# Side-chain choices in a minibinder against a nucleotidyl transferase domain

The target was a bacterial protein containing a polymerase nucleotidyl transferase domain, and the binder was a helical minibinder of 85 residues.

Target sequence: MSIPATHILKIRPICAKYGVRSLAIFGSTARGEASSDSDVDMLVTFSRPVSFLTLVALERELTEMLGREVDLQTEAALSPYLRDRILKDRQVVYAA

Starting binder sequence: MSPGQRRRNLELVKPKIIRIARRFARLWERSGLTAEEVLELGIGKLRRQAADGVFDEAEFEDYKEVFVEEYRKLVAQAIARRAAQ

Predicted structure:
């Protein structure tokens, strides 16, 4: 995993604030292949349904905290062609 | 939802939709798929989000319009760059 442990600790209060059930990293960042300038692909589930505005706000807070652009996605947004690979490759960084 | 609230919501999420369009344009450039095939994949992503209840049908149409416009612009720019080589 290319996300520092100190950043993982900072993820917890943000996730709690937004009612996140799980947050995971996937894609090149999860495989250790990302450059420092690459977007961080993240997969989120929530304890209750949320609006797109909430999703965008959470993404912004994660981006600000990590200092790297976060591309935050729900499971429904995933391509059916890539879903199994994403779920296999993901690294969970928060679970409520 | 009022028309004013829809407009405000659109402005707040528009940067995200534009980023999605850029990712799909990059996918098109490296995938071997046609520009129209990748366009449909992007619209499918937005449709799945609407079906999941993240946004409603009116919001879907607004976001689709932004996505399609930006995606097609990026594809046209990439085609123009290749033709100039």
């Amino acid at each position: 995993m290319s996300i520092p442990a100190t950043h993982i600790l900072k993820i917890r209060p943000i996730c709690a604030k937004y009612g996140v059930r799980s947050l995971a990293i996937f894609g090149s960042t999860a495989r250790g292949e990302a450059s420092s300038d690459s977007d961080v692909d993240m997969l989120v589930t929530f304890s209750r349904p949320v609006s797109f505005l909430t999703l965008v706000a959470l993404e912004r807070e994660l981006t600000e905290m990590l200092g790297r652009e976060v591309d935050l996605q729900t499971e429904a947004a995933l391509s059916p062609y890539l879903r199994d690979r994403i779920l296999k490759d993901r690294q969970v960084v928060y679970a409520a | 939802m009022s028309p004013g609230q829809r407009r405000r919501n659109l402005e707040l999420v528009k940067p995200k939709i534009i980023r999605i369009a850029r990712r799909f344009a990059r996918l098109w450039e490296r995938s071997g798929l046609t520009a129209e095939e990748v366009l449909e994949l992007g619209i499918g992503k937005l449709r799945r989000q609407a079906a999941d209840g993240v946004f409603d049908e009116a919001e879907f149409e607004d976001y689709k319009e932004v996505f399609v416009e930006e995606y097609r612009k990026l594809v046209a720019q990439a085609i123009a760059r290749r033709a100039a080589q």

The site on the target included a helix bearing the hydrophobic F52, L53 and V56, an acidic group formed by D39, E59, E69 and D71, and a small nonpolar surface at A76 and A77. All structures and binding outcomes here were estimated by computation, and none was measured.

Every mutation was made in the binder. Each design was compared with the parent sequence, meaning the best design up to that point.

## 1. K16T and R48Y

The predicted verdict on K16T with R48Y was a greatly impaired binder. In the binder's first helix, K16 had formed salt bridges with target E59 and D71, hydrogen-bonded to the backbone of L72, and rested against V56 and E59. Threonine kept only the V56 contact. In the second helix, tyrosine replaced R48's hydrogen bonds to the target backbone at A76, A77 and L78 with packing against the two alanines. Binder V54 also lost its hold on target F52. The lost polar contacts probably mattered, though the pair could not show which mutation cost more.

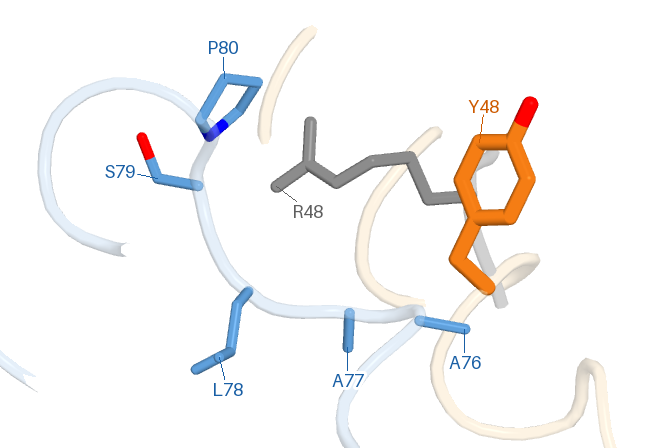
R48Y beside target A76, A77 and L78, with the old side chain gray, the new one orange and target residues blue. Dashes in these pictures mark polar contacts in a single prediction; the text counts only contacts that most of the models share.

## 2. R19K

Computed binding for R19K was essentially unaltered. Lysine at this first-helix position preserved the salt bridges to target E59 and E69 and added a hydrogen bond to the backbone of V70. Either positive side chain seemed to suit the acidic surface, and the parent sequence was retained.

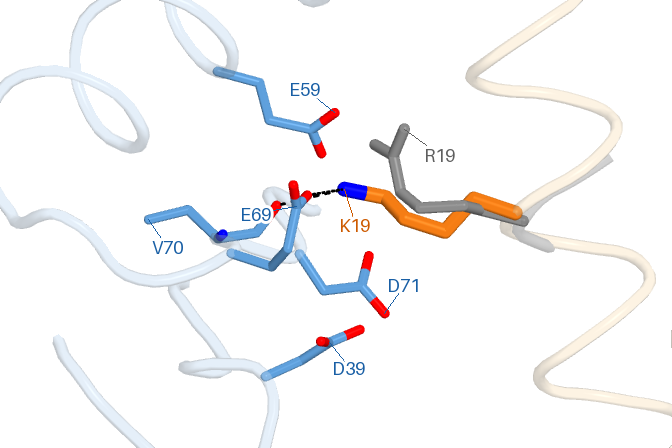
R19K with target E59, E69 and V70.

## 3. L12P and L41A

The binder carrying L12P and L41A roughly matched the parent sequence in predicted binding. Proline, in the first helix, still touched target L53, and its backbone gained a hydrogen bond to target R60, while binder N9 and R48 lost contacts. Position 41, in the second helix, had no lasting target contact with either side chain. Proline often disrupts helices, yet it appeared tolerable here. Neither mutation was kept.

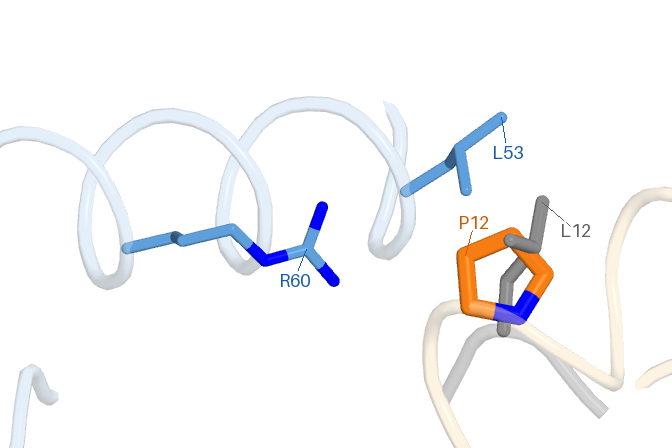
L12P with target L53 and R60.

## 4. I17P

Predicted affinity for I17P showed a steep decline from the parent sequence. I17 had packed against target F52 from the first helix. Proline lost that contact, and the backbone hydrogen bond between binder V54 and target F52 disappeared too. Lost hydrophobic packing, a distorted helix or both could have been responsible.

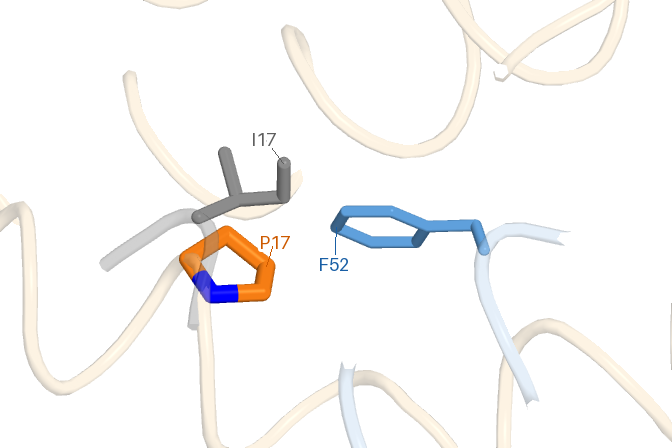
I17P with target F52.

## 5. K16R

With K16R, modelled binding came out weaker than for the parent sequence. Arginine reproduced lysine's interactions with target V56, E59, D71 and L72, so the contacts did not explain the decline. Its broader charged group may have fitted less comfortably than lysine's compact amine.

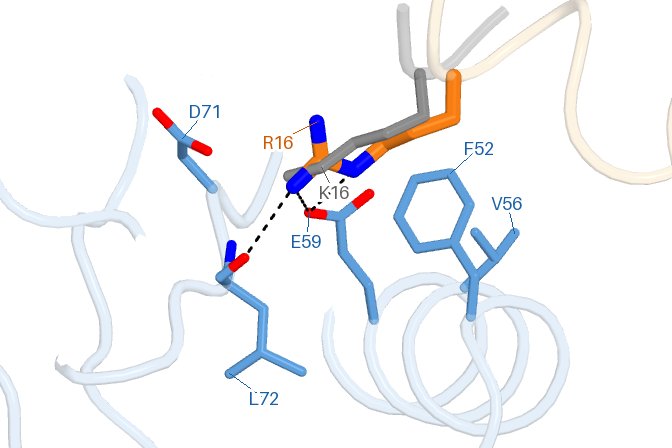
K16R with target V56, E59, D71 and L72.

## 6. K16G

The K16G variant was predicted to be an impaired binder. Glycine only grazed target V56, giving up the salt bridges and the hydrogen bond to target L72. Binder R23 picked up a salt bridge to target E59, apparently without making up the loss. Glycine's flexibility may also have weakened the helix.

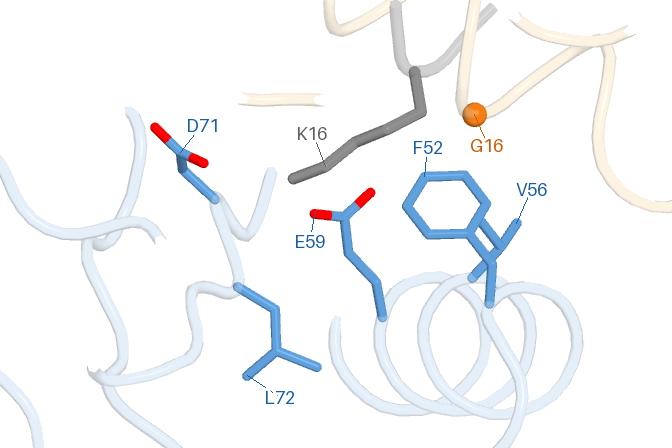
K16G with target V56, E59, D71 and L72.

## 7. N9M and K16F

For N9M with K16F, the computation gave much weaker binding. In the parent sequence, N9 had touched target L53 from the first helix. The variant could not be placed reliably on the target, so its contacts were unknown. Phenylalanine could not have supplied lysine's salt bridges, a plausible cause, but the effect of N9M was not separated.

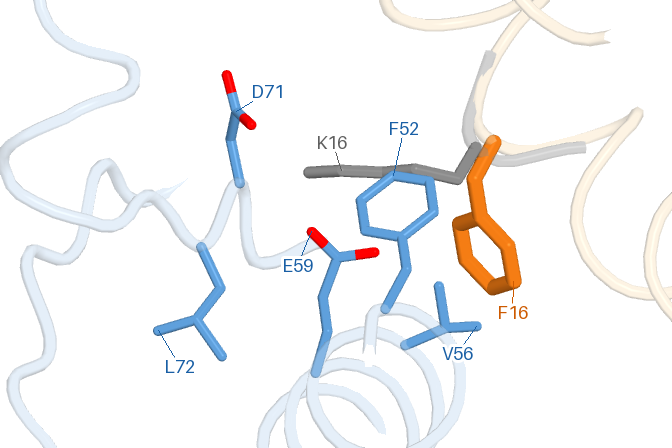
K16F, with the variant laid onto the earlier design's pose, near target V56, E59 and D71.

## 8. R19L

The binder carrying R19L underperformed the parent sequence in predicted binding. Leucine lost the salt bridges to target E59 and E69 and found no stable partner. Elsewhere, binder V54 gained contacts with target V50, while binder I17 left target F52. Since lysine had been tolerated, positive charge seemed to be the useful property at position 19.

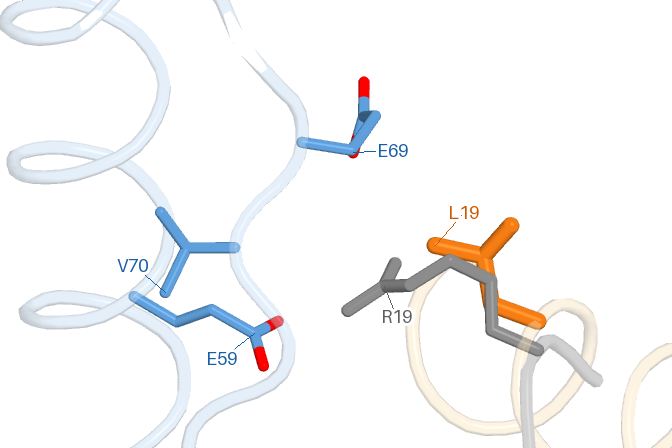
R19L with target E59, E69 and V70.

## 9. K16S and L41M

Expected affinity declined with K16S and L41M. Serine touched target V56 but made none of lysine's polar contacts, and position 41 again had no persistent partner on the target. A new salt bridge from binder K45 to target D71 evidently did not compensate. Although serine was not tested alone, the result agreed with the other replacements of K16.

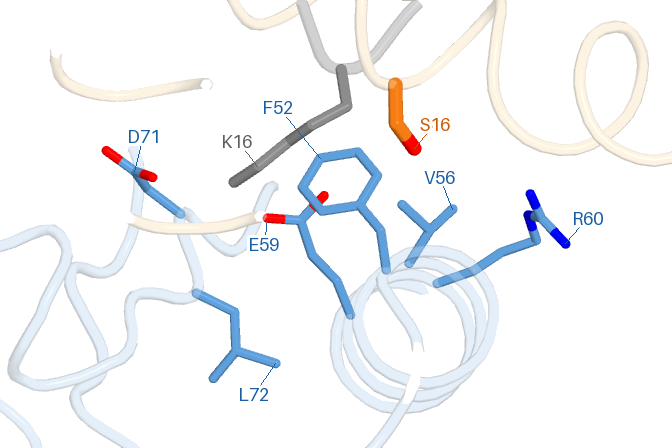
K16S with target V56, E59, D71 and L72.

## 10. K45M

With K45M, predicted binding came out about equal to that of the parent sequence. In the second helix, K45 had hydrogen-bonded to target Q73 and the backbone of A77. Methionine kept only the packing against A77. Those hydrogen bonds apparently offered little net benefit, as is common where water competes for them.

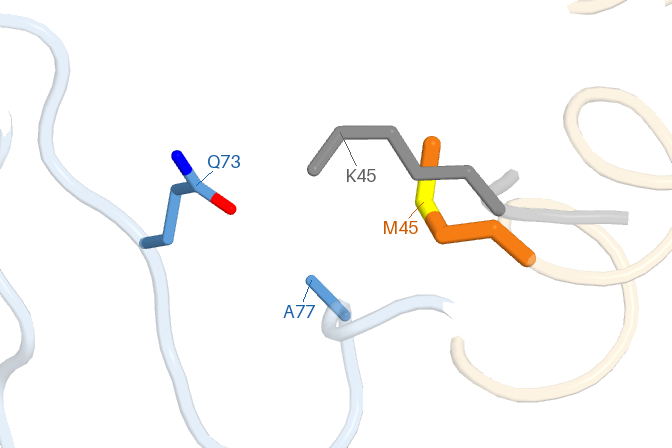
K45M with target Q73 and A77.

## 11. R48W

The computed verdict on R48W was a roughly equivalent binder. Tryptophan lay against target A76 and A77, and this packing may have offset the loss of arginine's hydrogen bonds. Tyrosine had made a similar exchange in design 1, which suggested that K16T was the likelier problem there. The starting binder remained the parent sequence.

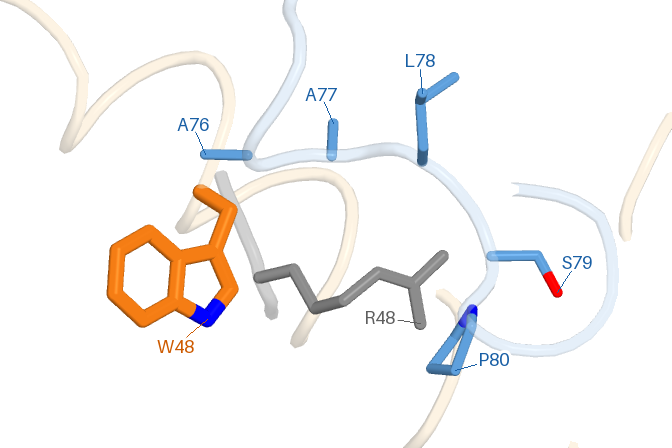
R48W with target A76, A77 and L78.

## 12. I17L and K45A

Computed binding for I17L with K45A was tighter. Leucine maintained the packing against target F52, while alanine kept contact with target A77 and shed lysine's hydrogen bonds. Binder K16, R19 and R23 gained packing against target F52, D71 and Q73, respectively, but K45M had produced the same gains without benefit.

Leucine may have fitted F52 better, and both new residues favor helix formation, though neither could be credited alone. Both mutations entered the parent sequence.

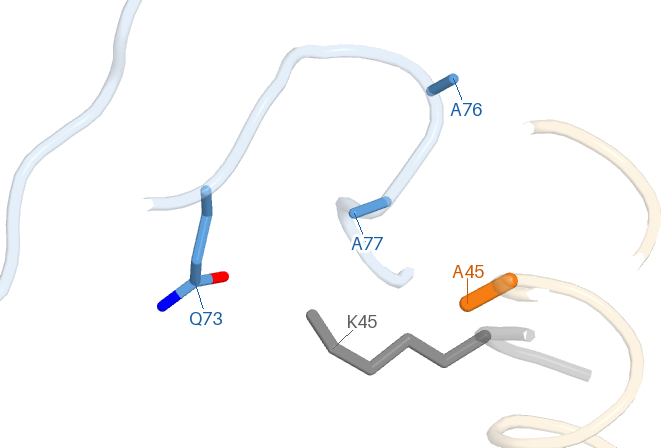
K45A with target Q73, A76 and A77.

## 13. R19K

Carrying R19K, the updated binder about matched the parent sequence in predicted binding. In this background, arginine had formed salt bridges with target D39, E59 and E69. Lysine lost D39, kept the others and hydrogen-bonded to the backbone of target V70. Charge again appeared sufficient, and R19 stayed.

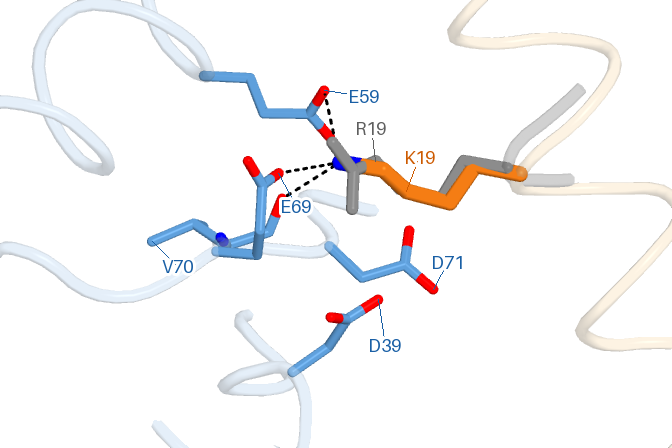
R19K with target D39, E59, E69 and V70.

## 14. Q49L

Predicted affinity for Q49L improved over the parent sequence. Glutamine, in the second helix, had rested against target A76 and A77. Leucine contacted A77, and binder D52 gained contact with A76. A hydrophobic side chain probably suited this alanine surface better than an amide, which is costly to remove from water without a hydrogen-bond partner. Q49L was carried forward.

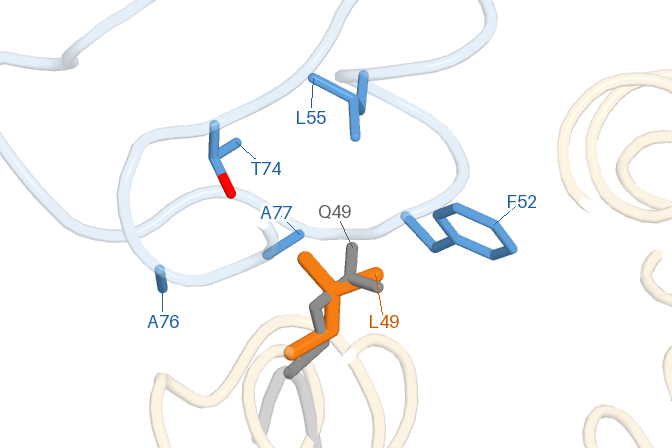
Q49L with target F52, A76 and A77.

## 15. L12M

With L12M, modelled binding came out about level with the parent sequence. Methionine lay against target L53 just as leucine had. Together with the proline variant, this suggested a permissive position, and L12 was retained.

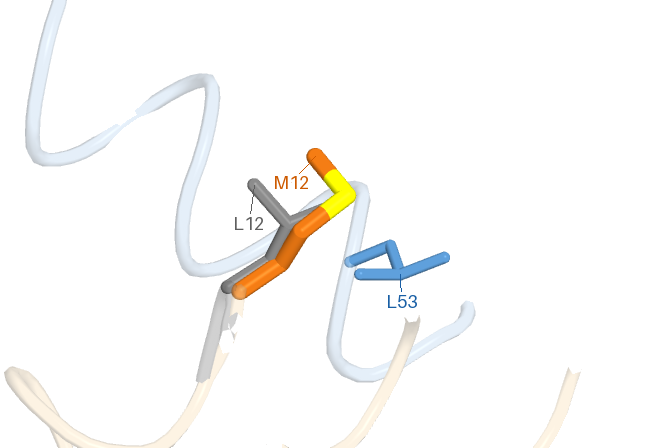
L12M with target L53.

## 16. V13I and F55W

The prediction for V13I with F55W was a severely impaired binder. In the first helix, isoleucine kept valine's contact with target F52 but exchanged V56 for L53. Tryptophan, in the loop after the second helix, also still touched F52. However, binder V54 lost its packing and backbone hydrogen bond with F52 and engaged target P49 and V50 instead, while binder L27 lost target L82. Added bulk may have crowded F52 and displaced the loop, though neither mutation was tested alone.

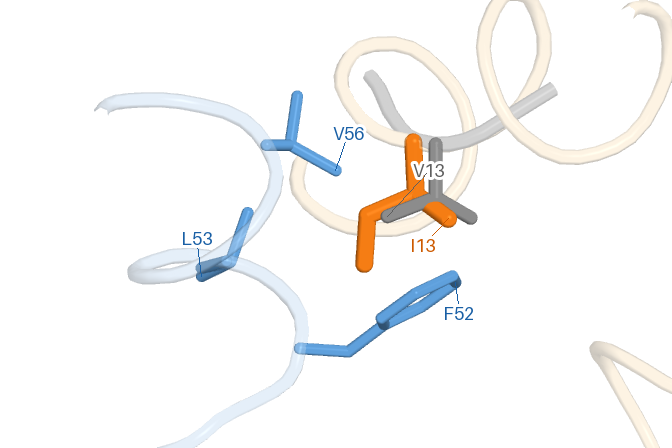
V13I with target F52, L53 and V56.

## 17. Y63E

Computed binding for Y63E was far weaker. Tyrosine had packed against target F52 from the third helix, whereas glutamate scarcely reached it. The mutation probably removed one wall of a hydrophobic pocket and left a charge in unfavorable surroundings.

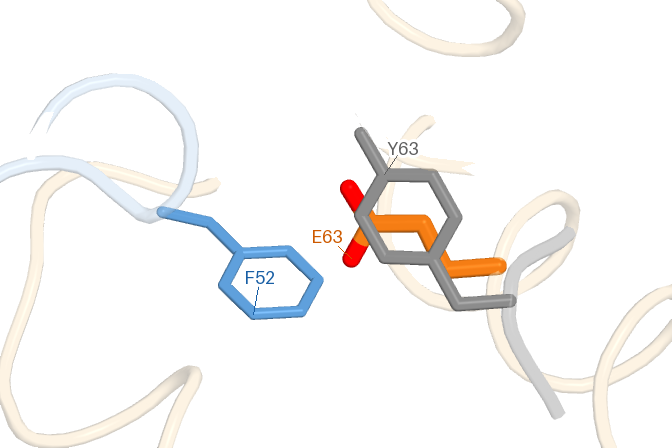
Y63E with target F52.

## What the target wanted from a binder

The best design was design 14, which carried I17L, K45A and Q49L. It was predicted to bind far better than the starting binder, with a confidently modelled interface.

Final binder sequence: MSPGQRRRNLELVKPKLIRIARRFARLWERSGLTAEEVLELGIGALRRLAADGVFDEAEFEDYKEVFVEEYRKLVAQAIARRAAQ

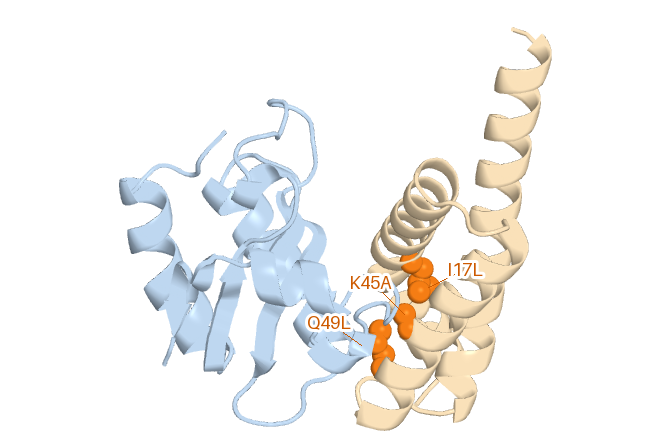
The whole final complex, with the target pale blue, the binder pale orange and the side chains changed by I17L, K45A and Q49L as orange spheres.

The predictions favored a hydrophobic enclosure for target F52, built from binder V13, L17, V54, F55 and Y63, with a backbone hydrogen bond from V54. Facing the acidic group, they favored lysine specifically at binder position 16, and either arginine or lysine at 19. Against target A77, they favored leucine at binder position 49 and alanine at 45, the latter tested only alongside L17. Binder positions 12 and 48 appeared more tolerant.

The changes to avoid, by these predictions, were replacing K16, removing the charge at 19, placing proline at 17 or glutamate at 63, and enlarging positions 13 and 55 together.